The target is the gamma subunit of dissimilatory sulfite reductase from Lawsonia intracellularis, and the binder is an antibody Fv.

Target sequence: MAEVIYKGKNFEVDEDGFLLNFENWGPEWVDYVKESEGISEVTDAHRKIIEFLQDYYKKNGIAPMVRIISKNTGYKLKEIYEFFPSGPGKGACRMAGLPKPTGCV

Starting Fv sequences: VH: QVQLQESGPGLVKPSETLSLTCTVSGGSILSRHVFWTWIRQSPGKGLEWIGHIIFLENTVYNPSLKSRLTISIDTSKTQFSLKLSSVTAADTAIYYCVRWNYKDDTDIWGQGTMVTVSS VL: DIQMTQSPSSLSASVGDRVTITCQASQDIDDDLNWYQQKPGKAPKLLIYDATKLQTGVPSRFSGSGSGTDFTFTISSLQPEDIATYFCQHSYTEILAFGGGTKVEIK

This is the structural model for those sequences.
């Protein structure tokens, strides 16, 4: 367990940098992950993927497989990598405030 | 023009660690849209994707190799590397490093290096 | 894991013949399927990506078709320089896999 301090806000993270407490998710967390991933701007495409991931996790208790992300958002795997350089797990799920994915991505 | 060259020992003893380096010339290892990839080829298993690393150091590994595998990147030397521990004869193969650009679907392959696991 | 089953494992054909190679995915992979050519002693070379799209500089006698689980690679008129092993490969997930290959020889 570790802490991230970003613009005066504390976030508890696991050893891979995933947010431990979703109640701390918000604009500052999104901005922190944006900076760490080298993303220049959080666009409507990023938000669409983030919202899908959060909704899916809320309903199912696990992160979706890439196939499910692609079918429900319309973005192929290589487009997800363009939006989130570290990919659907370390990139997108982490920005969405989900815990580290345990299944195939 | 970007070129890739594998280097490392051609003979490794069983139970030891296979260690290879890929040297990238004529381009940057910091390219955003590139999977820096290892692939191997053996008579028994054909072409097998080993794994990849990106410039942010995130890795994706073949599940069958994951417990023995480390891929790393050295941006100062413009190199990326493969370590595979506890090798057996099944790890005997030609090892390729590959630059795969997923945005434009282009790839650049090294010439390959033969690694034999033998006593 | 997605498995790629390629057939035949080898074939012999005459110069000018139409050659067809098939690849089946264990699950739907849309069009995320590539075809590689490997000549003896050389690294594989990408010929076709996204199931149907020719890579720059690849002769038009090479083509690909299919989507979902069933894919076909065709050489419309086999040339002597086409002696090689051909591989399919999917990129549908982060875990990549190749078919077993098809060795093409001239009679």
């Amino acid at each position: 367990m570790a802490e991230v301090i970003y613009k005066g806000k504390n976030f508890e993270v696991d050893e891979d940098g995933f947010l431990l407490n979703f109640e701390n998710w918000g604009p500052e967390w999104v901005d922190y992950v944006k900076e760490s991933e080298g993303i220049s701007e959080v666009t409507d495409a990023h938000r669409k993927i983030i919202e899908f991931l959060q909704d899916y996790y809320k309903k199912n208790g696990i992160a979706p497989m890439v196939r499910i992300i692609s079918k429900n958002t319309g973005y192929k795997l290589k487009e997800i990598y363009e939006f989130f350089p570290s990919g659907p797990g370390k990139g997108a799920c982490r920005m969405a405030g989900l815990p580290k994915p345990t299944g195939c991505v | 023009q970007v070129q890739l060259q594998e280097s490392g020992p051609g003979l490794v003893k069983p139970s030891e660690t296979l260690s290879l380096t890929c040297t990238v010339s004529g381009g940057s290892i910091l390219s955003r849209h590139v999977f820096w990839t290892w692939i191997r080829q053996s008579p028994g298993k054909g072409l097998e994707w080993i794994g990849h690393i990106i410039f942010l150091e995130n890795t994706v590994y073949n599940p069958s190799l994951k417990s023995r595998l480390t891929i790393s990147i050295d941006t100062s030397k413009t190199q990326f590397s493969l370590k595979l521990s506890s090798v057996t004869a099944a790890d005997t193969a030609i090892y390729y490093c590959v630059r795969w650009n997923y945005k434009d679907d282009t790839d650049i392959w090294g010439q390959g290096t033969m690694v034999t696991v033998s006593s | 894991d997605i498995q790629m089953t390629q057939s035949p494992s080898s074939l012999s054909a005459s110069v000018g013949d139409r050659v067809t190679i098939t690849c089946q995915a264990s699950q739907d992979i849309d069009d995320d399927l590539n075809w590689y050519q490997q000549k003896p002693g050389k690294a594989p070379k990408l010929l076709i990506y996204d199931a149907t799209k020719l890579q720059t500089g690849v002769p038009s006698r090479f083509s690909g078709s299919g989507s979902g689980t069933d894919f076909t690679f065709t050489i419309s008129s086999l040339q002597p320089e086409d002696i090689a092993t051909y591989f399919c490969q999917h990129s549908y997930t982060e875990i990549l896999a190749f078919g077993g290959g098809t060795k093409v020889e001239i009679k």

The site combines helical residues, including E37, R67, K78 and Y81, with loop residues such as G38, K76 and S86. Binder residues are always prefixed HC (heavy chain) or LC (light chain), target residues have no prefix, and numbering is sequential along each chain. All structures and binding effects here are computed, not measured.

In the starting model, HC F35, HC Y102 and LC E94 gather around Y81. LC D31 and LC D32 form salt bridges with K76, as HC D105 and LC D50 do with K78, while CDR-H2 lies against E37, S86 and K90. Each trial is compared with the reference, the best design up to that point.

Trial 1 pairs HC R32K with LC Y92F, and the predicted interface is about as good as that of the reference. In CDR-H1, lysine keeps arginine's positive charge and its hydrogen bond to the G38 backbone, and it also rests on P85, as does HC F55. In CDR-L3, phenylalanine lies against R67 just as tyrosine does, suggesting that this contact needs no hydroxyl. Neither swap is kept.

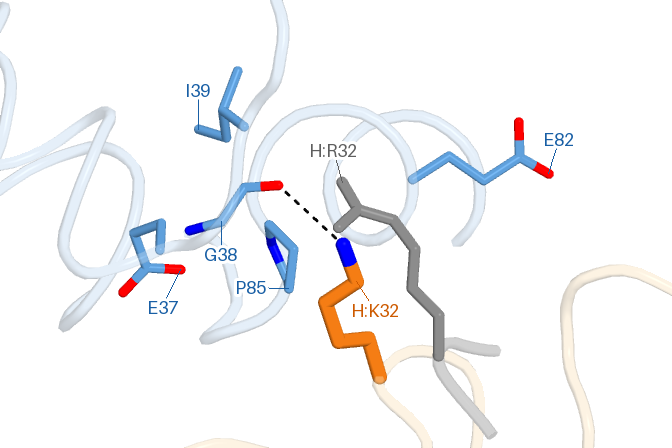
HC R32K near E37, G38 and P85, with the old side chain in gray, the new one in orange and target residues in blue. Here and below, any dashes link polar atoms that lie close in one sampled model; the text follows the consensus of the predictions, so the two can differ.

When LC D31Y and LC E94R are modeled in trial 2, the complex is greatly destabilized. No reliable pose emerges, so only the old contacts can guide interpretation. LC D31 in CDR-L1 pairs with K76, which a neutral tyrosine cannot do. LC E94 in CDR-L3 fits against L77, Y81 and P88 and hydrogen-bonds to Y81. Replacing two acids on a lysine-rich surface plausibly spoils the charge match, and both are retained.

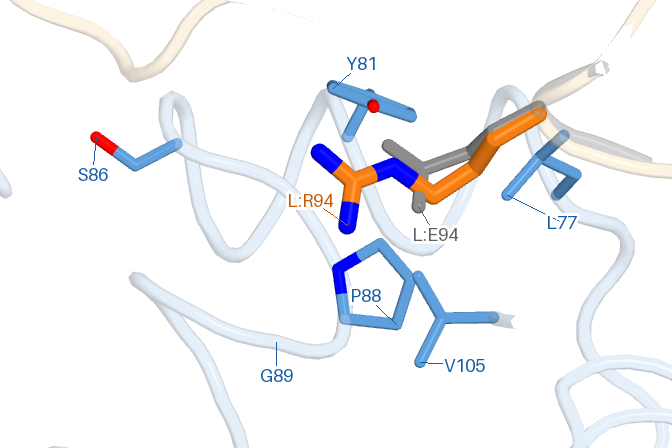
LC E94R laid onto the earlier design's pose, with L77, Y81 and P88.

Trial 3 swaps in HC F35L and HC L56N, and the Fv ends up a weaker predicted binder. The CDR-H1 leucine still touches Y81, though without an aromatic face. In CDR-H2, asparagine replaces a nonpolar contact on E37 with hydrogen bonds to E37 and S86, while HC N58 shifts its bond from the S86 backbone to the side chain. The new bonds look suitable, so the lost ring may be the cost, but neither swap is isolated. The reference stands.

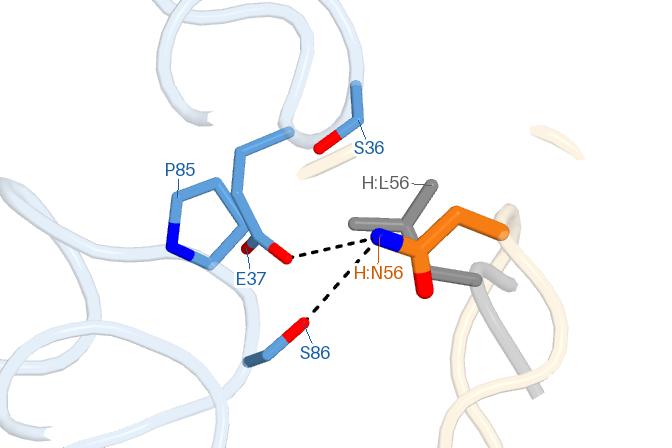
HC L56N beside S36, E37, P85 and S86.

Bearing HC F35M and HC Y102L in trial 4, the Fv is expected to bind much less strongly. Both original rings lie against Y81, and HC Y102 in CDR-H3 also contacts K78 and hydrogen-bonds to the Y81 backbone. The variant cannot be placed with confidence and is dropped. Removing both rings together may leave Y81 poorly enclosed.

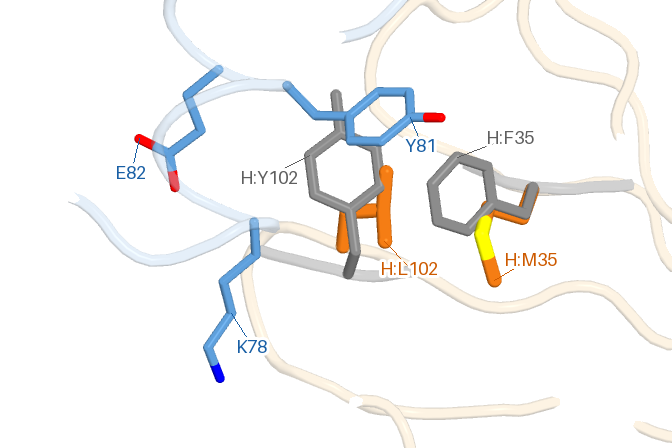
HC Y102L and HC F35M laid onto the earlier design's pose, with K78, Y81 and E82.

For HC R32K with HC F35L in trial 5, the predicted interface is far worse than that of the reference. The original residues contact the G38 backbone and Y81, respectively, and the variant has no dependable pose. Since the lysine is tolerated in trial 1, suspicion falls on the leucine, or on the pairing, in this background. The swaps are set aside.

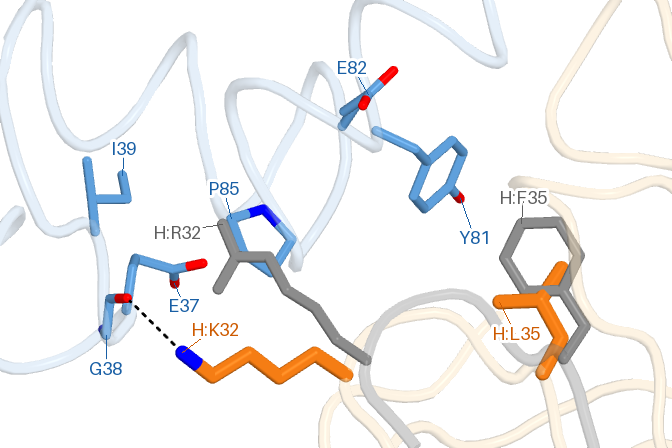
HC R32K and HC F35L with G38, Y81, E82 and P85.

Modeling HC F35T, HC I54T and HC L56Q in trial 6 strongly destabilizes the complex. Three hydrophobic side chains, which cover Y81, S86 and E37 respectively, become polar at once. The loss of nonpolar surface may be too great, but without a trustworthy pose the blame cannot be divided. None is kept.

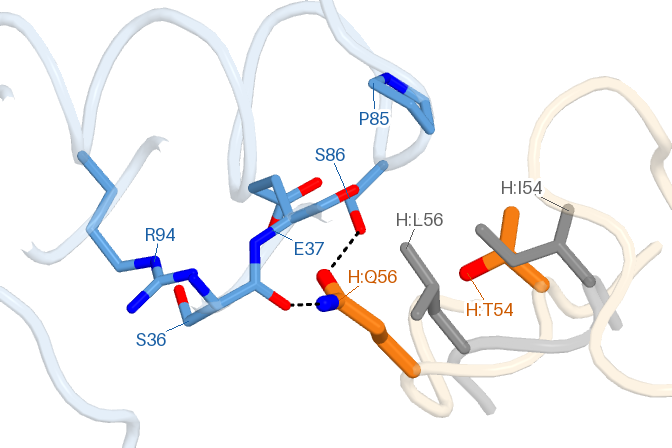
HC L56Q and HC I54T with E37, P85, S86 and R94.

With HC F35L and LC T93I swapped in for trial 7, the Fv becomes a much weaker predicted binder. LC T93 in CDR-L3 only grazes L77, and isoleucine adds nonpolar bulk there while the ring against Y81 is again removed. The placement is too uncertain to show new contacts. The reference is unchanged, and every swap at HC 35 so far has accompanied a decline.

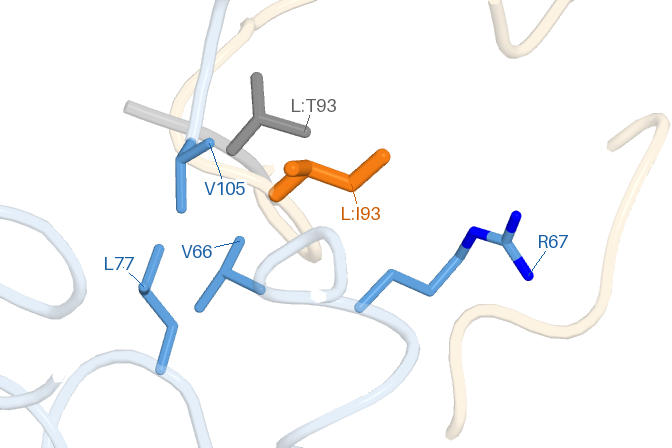
LC T93I among V66, R67, L77 and V105.

Carrying HC L56N, LC Q27W and LC L96K in trial 8, the Fv is predicted to bind more strongly. The asparagine gives up leucine's contact with E37 and hydrogen-bonds to S86. In CDR-L1, where glutamine scarcely reaches R67, tryptophan lies against it, offering the broad aromatic face that suits arginine. LC K96 brushes L77, whereas the leucine has no stable contact. HC F55 gains P85, and HC Y102 loses its bond to the Y81 backbone. The credit cannot be separated, and all three swaps enter the reference.

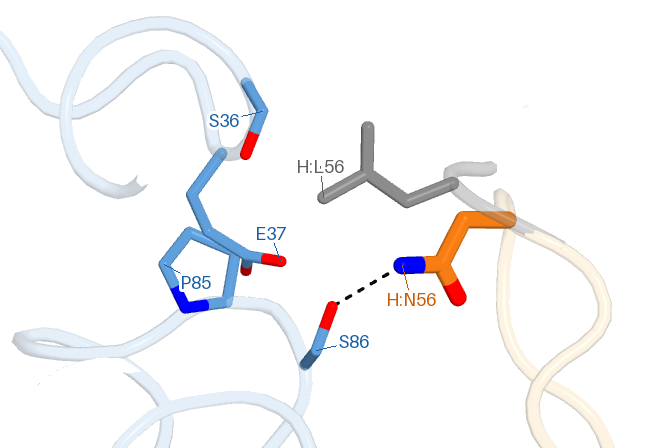
HC L56N with S36, E37, P85 and S86.

Trial 9 combines HC F35L with HC Y102F, giving a predicted interface far poorer than that of the reference. Both new side chains still touch Y81, but HC F102 lacks the tyrosine's contact with K78. HC N58 picks up K90, and LC I95 picks up C104. Trimming two neighbors of Y81 may loosen the fit, although these modest changes do not explain so large a drop. The pair is not adopted.

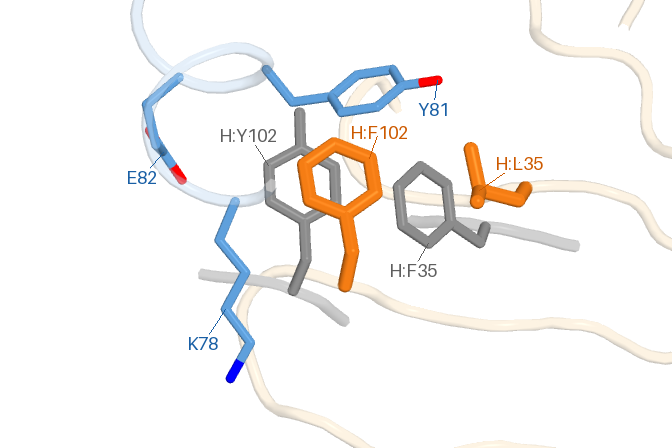
HC Y102F and HC F35L with K78, Y81 and E82.

When HC S31L and LC W27Q are modeled in trial 10, the complex is destabilized. HC 31 in CDR-H1 makes no lasting contact as either residue. The restored glutamine again only skims R67, while HC Y102 recovers its bond to the Y81 backbone. Weaker engagement of R67 is the likelier cause, though an indirect effect of the leucine is possible. LC W27 stays.

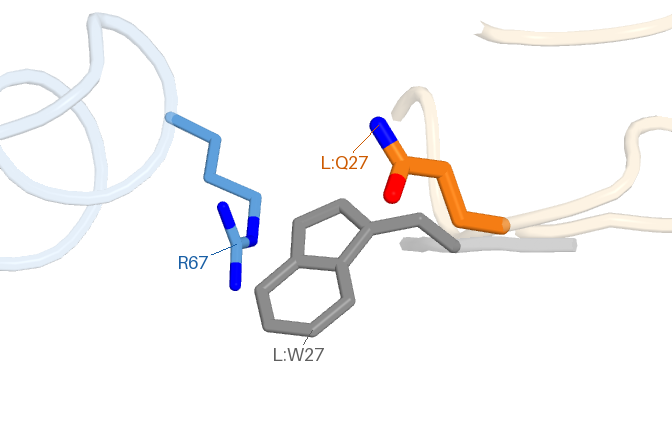
LC W27Q next to R67.

Swapping in HC I54G and HC Y102F in trial 11 yields a stronger predicted binder. Glycine abandons isoleucine's contact with S86, and phenylalanine keeps Y81 but not K78. The gains lie nearby: HC F55 settles on E37, the HC N56 backbone hydrogen-bonds to K90, and HC R32 bonds to the G38 backbone. Glycine may give CDR-H2 the room or flexibility to seat more closely, though its effect is not isolated. Both swaps are carried forward.

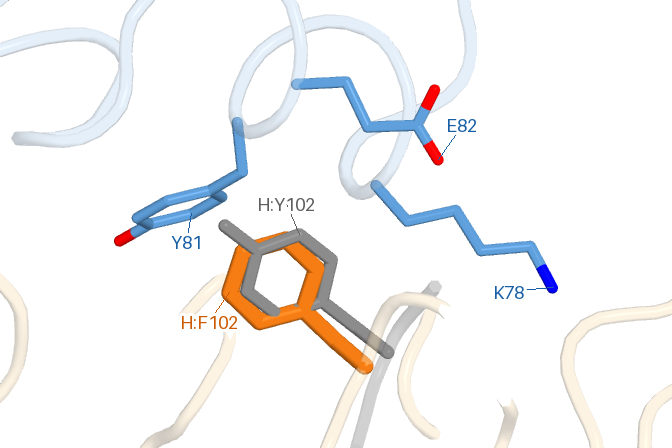
HC Y102F with K78, Y81 and E82.

With HC N58Y and LC D30N in trial 12, the Fv is expected to bind far less strongly. HC N58 in CDR-H2 hydrogen-bonds to both Y81 and the S86 backbone, whereas tyrosine lies over S86, G87 and K90 and makes neither bond. The HC F55 contact with E37, the HC N56 bond to K90 and the LC I95 contact with C104 also vanish, although HC K103 reaches E82. The CDR-L1 swap removes a charge and a faint contact with K76. The bulky ring probably unseats CDR-H2, and the reference is retained.

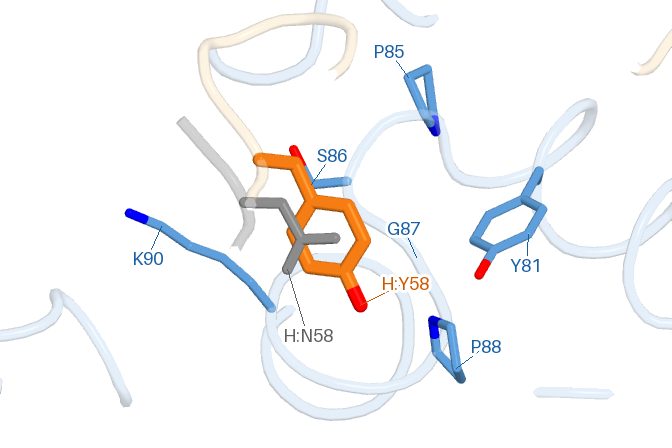
HC N58Y with Y81, S86, G87 and K90.

For HC R32K and HC F35L in trial 13, the predicted interface is better than that of the reference. Lysine preserves the contacts with G38 and P85, and leucine preserves that with Y81. Around them, HC H52 gains a hydrogen bond to Y81, the HC F55 backbone bonds to S86, and HC F102 reaches E82, while LC I95 leaves C104. The same pair fares very badly in trial 5, so its effect depends on the background. Perhaps the remodeled CDR-H2 can exploit the space freed by leucine. Both swaps join the reference.

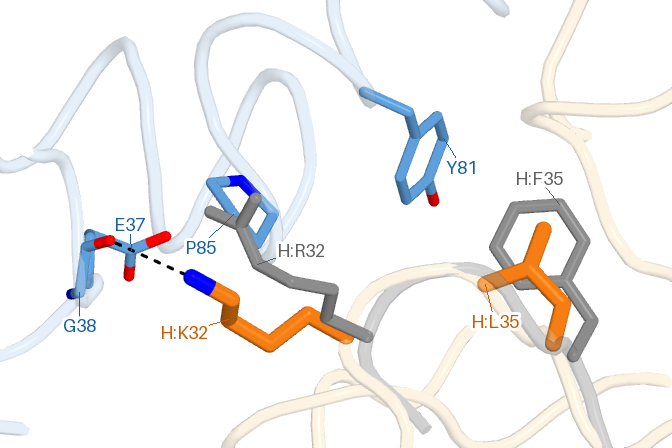
HC R32K and HC F35L with E37, G38, Y81 and P85.

Modeling LC D28E and LC T93V in trial 14 leaves the complex essentially unaffected. The longer glutamate in CDR-L1 fails to keep aspartate's salt bridge with K71. Valine sits against V66, a nonpolar match, where threonine only brushes V66, L77 and V105. The effects may cancel, or both may be small. Neither swap is taken up.

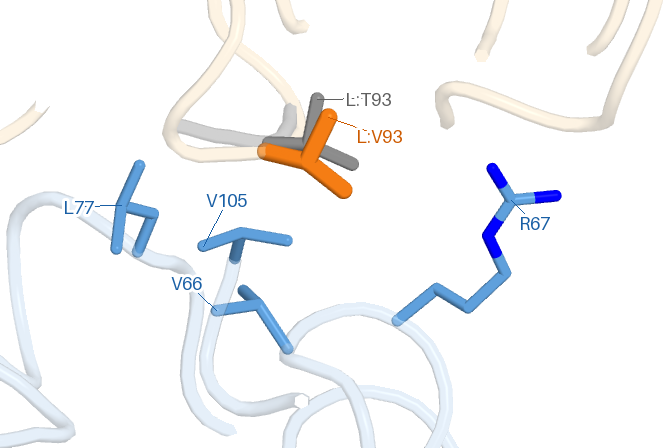
LC T93V with V66, R67, L77 and V105.

After LC D32S and LC Y92W are swapped in for trial 15, the Fv is predicted to bind much like the reference. Serine in CDR-L1 gives up a salt bridge and just reaches K76, while tryptophan lies on S70 and K76 instead of R67. The larger ring may compensate for the missing acid, or the other aspartates near K76 may suffice. The reference remains.

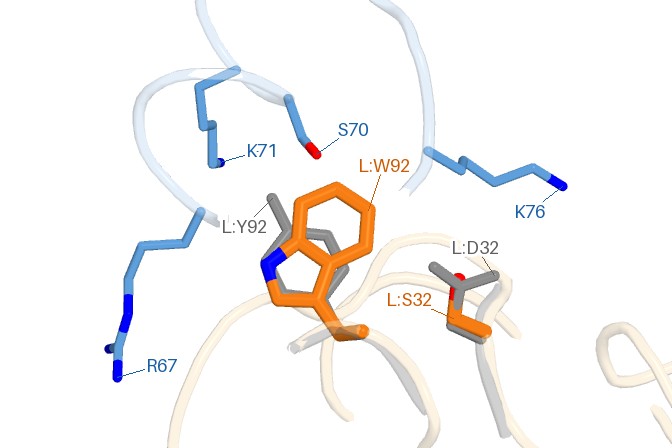
LC Y92W and LC D32S with R67, S70, K71 and K76.

Bearing HC L35P and HC D105E in trial 16, the Fv is computed to bind much less strongly. Proline loses contact with Y81, and the CDR-H3 glutamate, despite keeping the charge, loses the salt bridge with K78. HC H52 and HC N58 no longer hydrogen-bond to Y81, and HC F102 leaves E82, although HC N58 touches K90. Proline may distort the surface that holds Y81, and the K78 pairing may need aspartate's shorter reach. Both swaps are discarded.

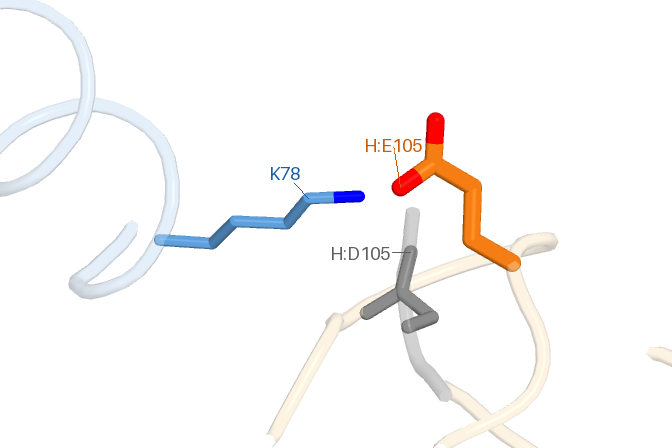
HC D105E beside K78.

For LC W27E with LC D28T in trial 17, the predicted interface is roughly equal to that of the reference. Glutamate replaces the ring contact on R67 with a salt bridge, while threonine forfeits the bridge to K71. LC E94 and LC I95 lose V105, and LC I95 regains C104. R67 thus appears to accept either an aromatic or an acidic partner. The swaps are not kept.

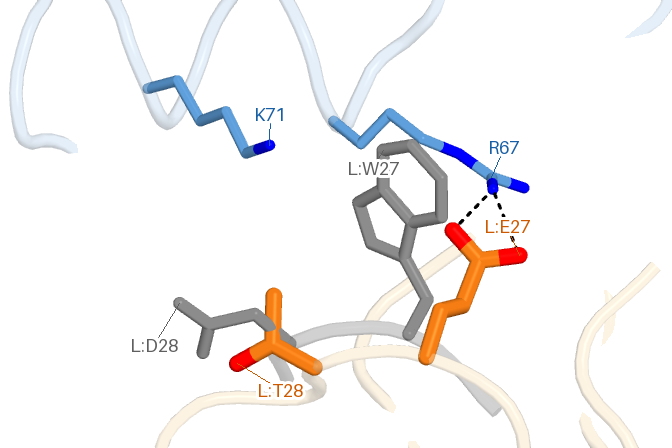
LC W27E and LC D28T with R67 and K71.

The best design is that of trial 13, carrying HC R32K, HC F35L, HC I54G, HC L56N, HC Y102F, LC Q27W and LC L96K. Its interface is modeled with confidence, and it is predicted to bind far better than the starting Fv.

Final Fv sequences: VH: QVQLQESGPGLVKPSETLSLTCTVSGGSILSKHVLWTWIRQSPGKGLEWIGHIGFNENTVYNPSLKSRLTISIDTSKTQFSLKLSSVTAADTAIYYCVRWNFKDDTDIWGQGTMVTVSS VL: DIQMTQSPSSLSASVGDRVTITCQASWDIDDDLNWYQQKPGKAPKLLIYDATKLQTGVPSRFSGSGSGTDFTFTISSLQPEDIATYFCQHSYTEIKAFGGGTKVEIK

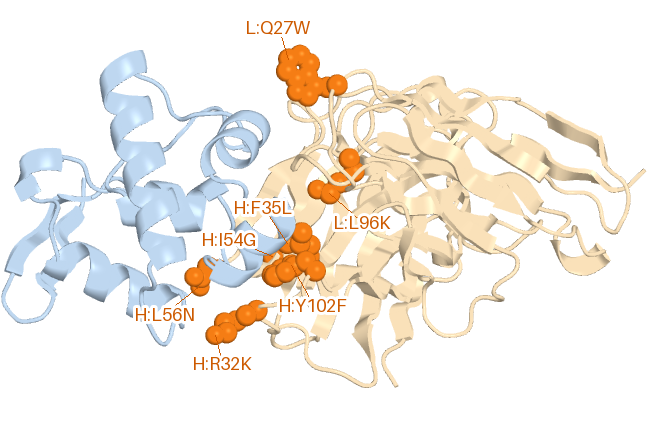
The final complex, with the target in pale blue, the binder in pale orange and side chains that differ from the start as orange spheres.

The predictions favor a binder that surrounds Y81, with hydrophobic side chains at HC 35 and HC 102 and hydrogen bonds from HC H52, HC N58 and LC E94. Leucine at HC 35 is favored only alongside HC K32 and the other retained swaps. In CDR-H2, the preferred combination is glycine at HC 54, phenylalanine at HC 55 against E37 and P85, and compact amides at HC 56 and HC 58 bonding to S86. Either lysine or arginine at HC 32 can serve the G38 backbone.

The target's basic residues are best met by aspartates, at HC 105 and LC 50 for K78 and around LC 31 for K76, with tryptophan or glutamate at LC 27 for R67. The acids at LC 28 and LC 32 appear replaceable, at least in the pairs tried. Although these swaps are never tested alone, the predictions argue against a bulky ring at HC 58, proline at HC 35, a longer acid at HC 105, a positive charge at LC 94, and removing both rings beside Y81 at once.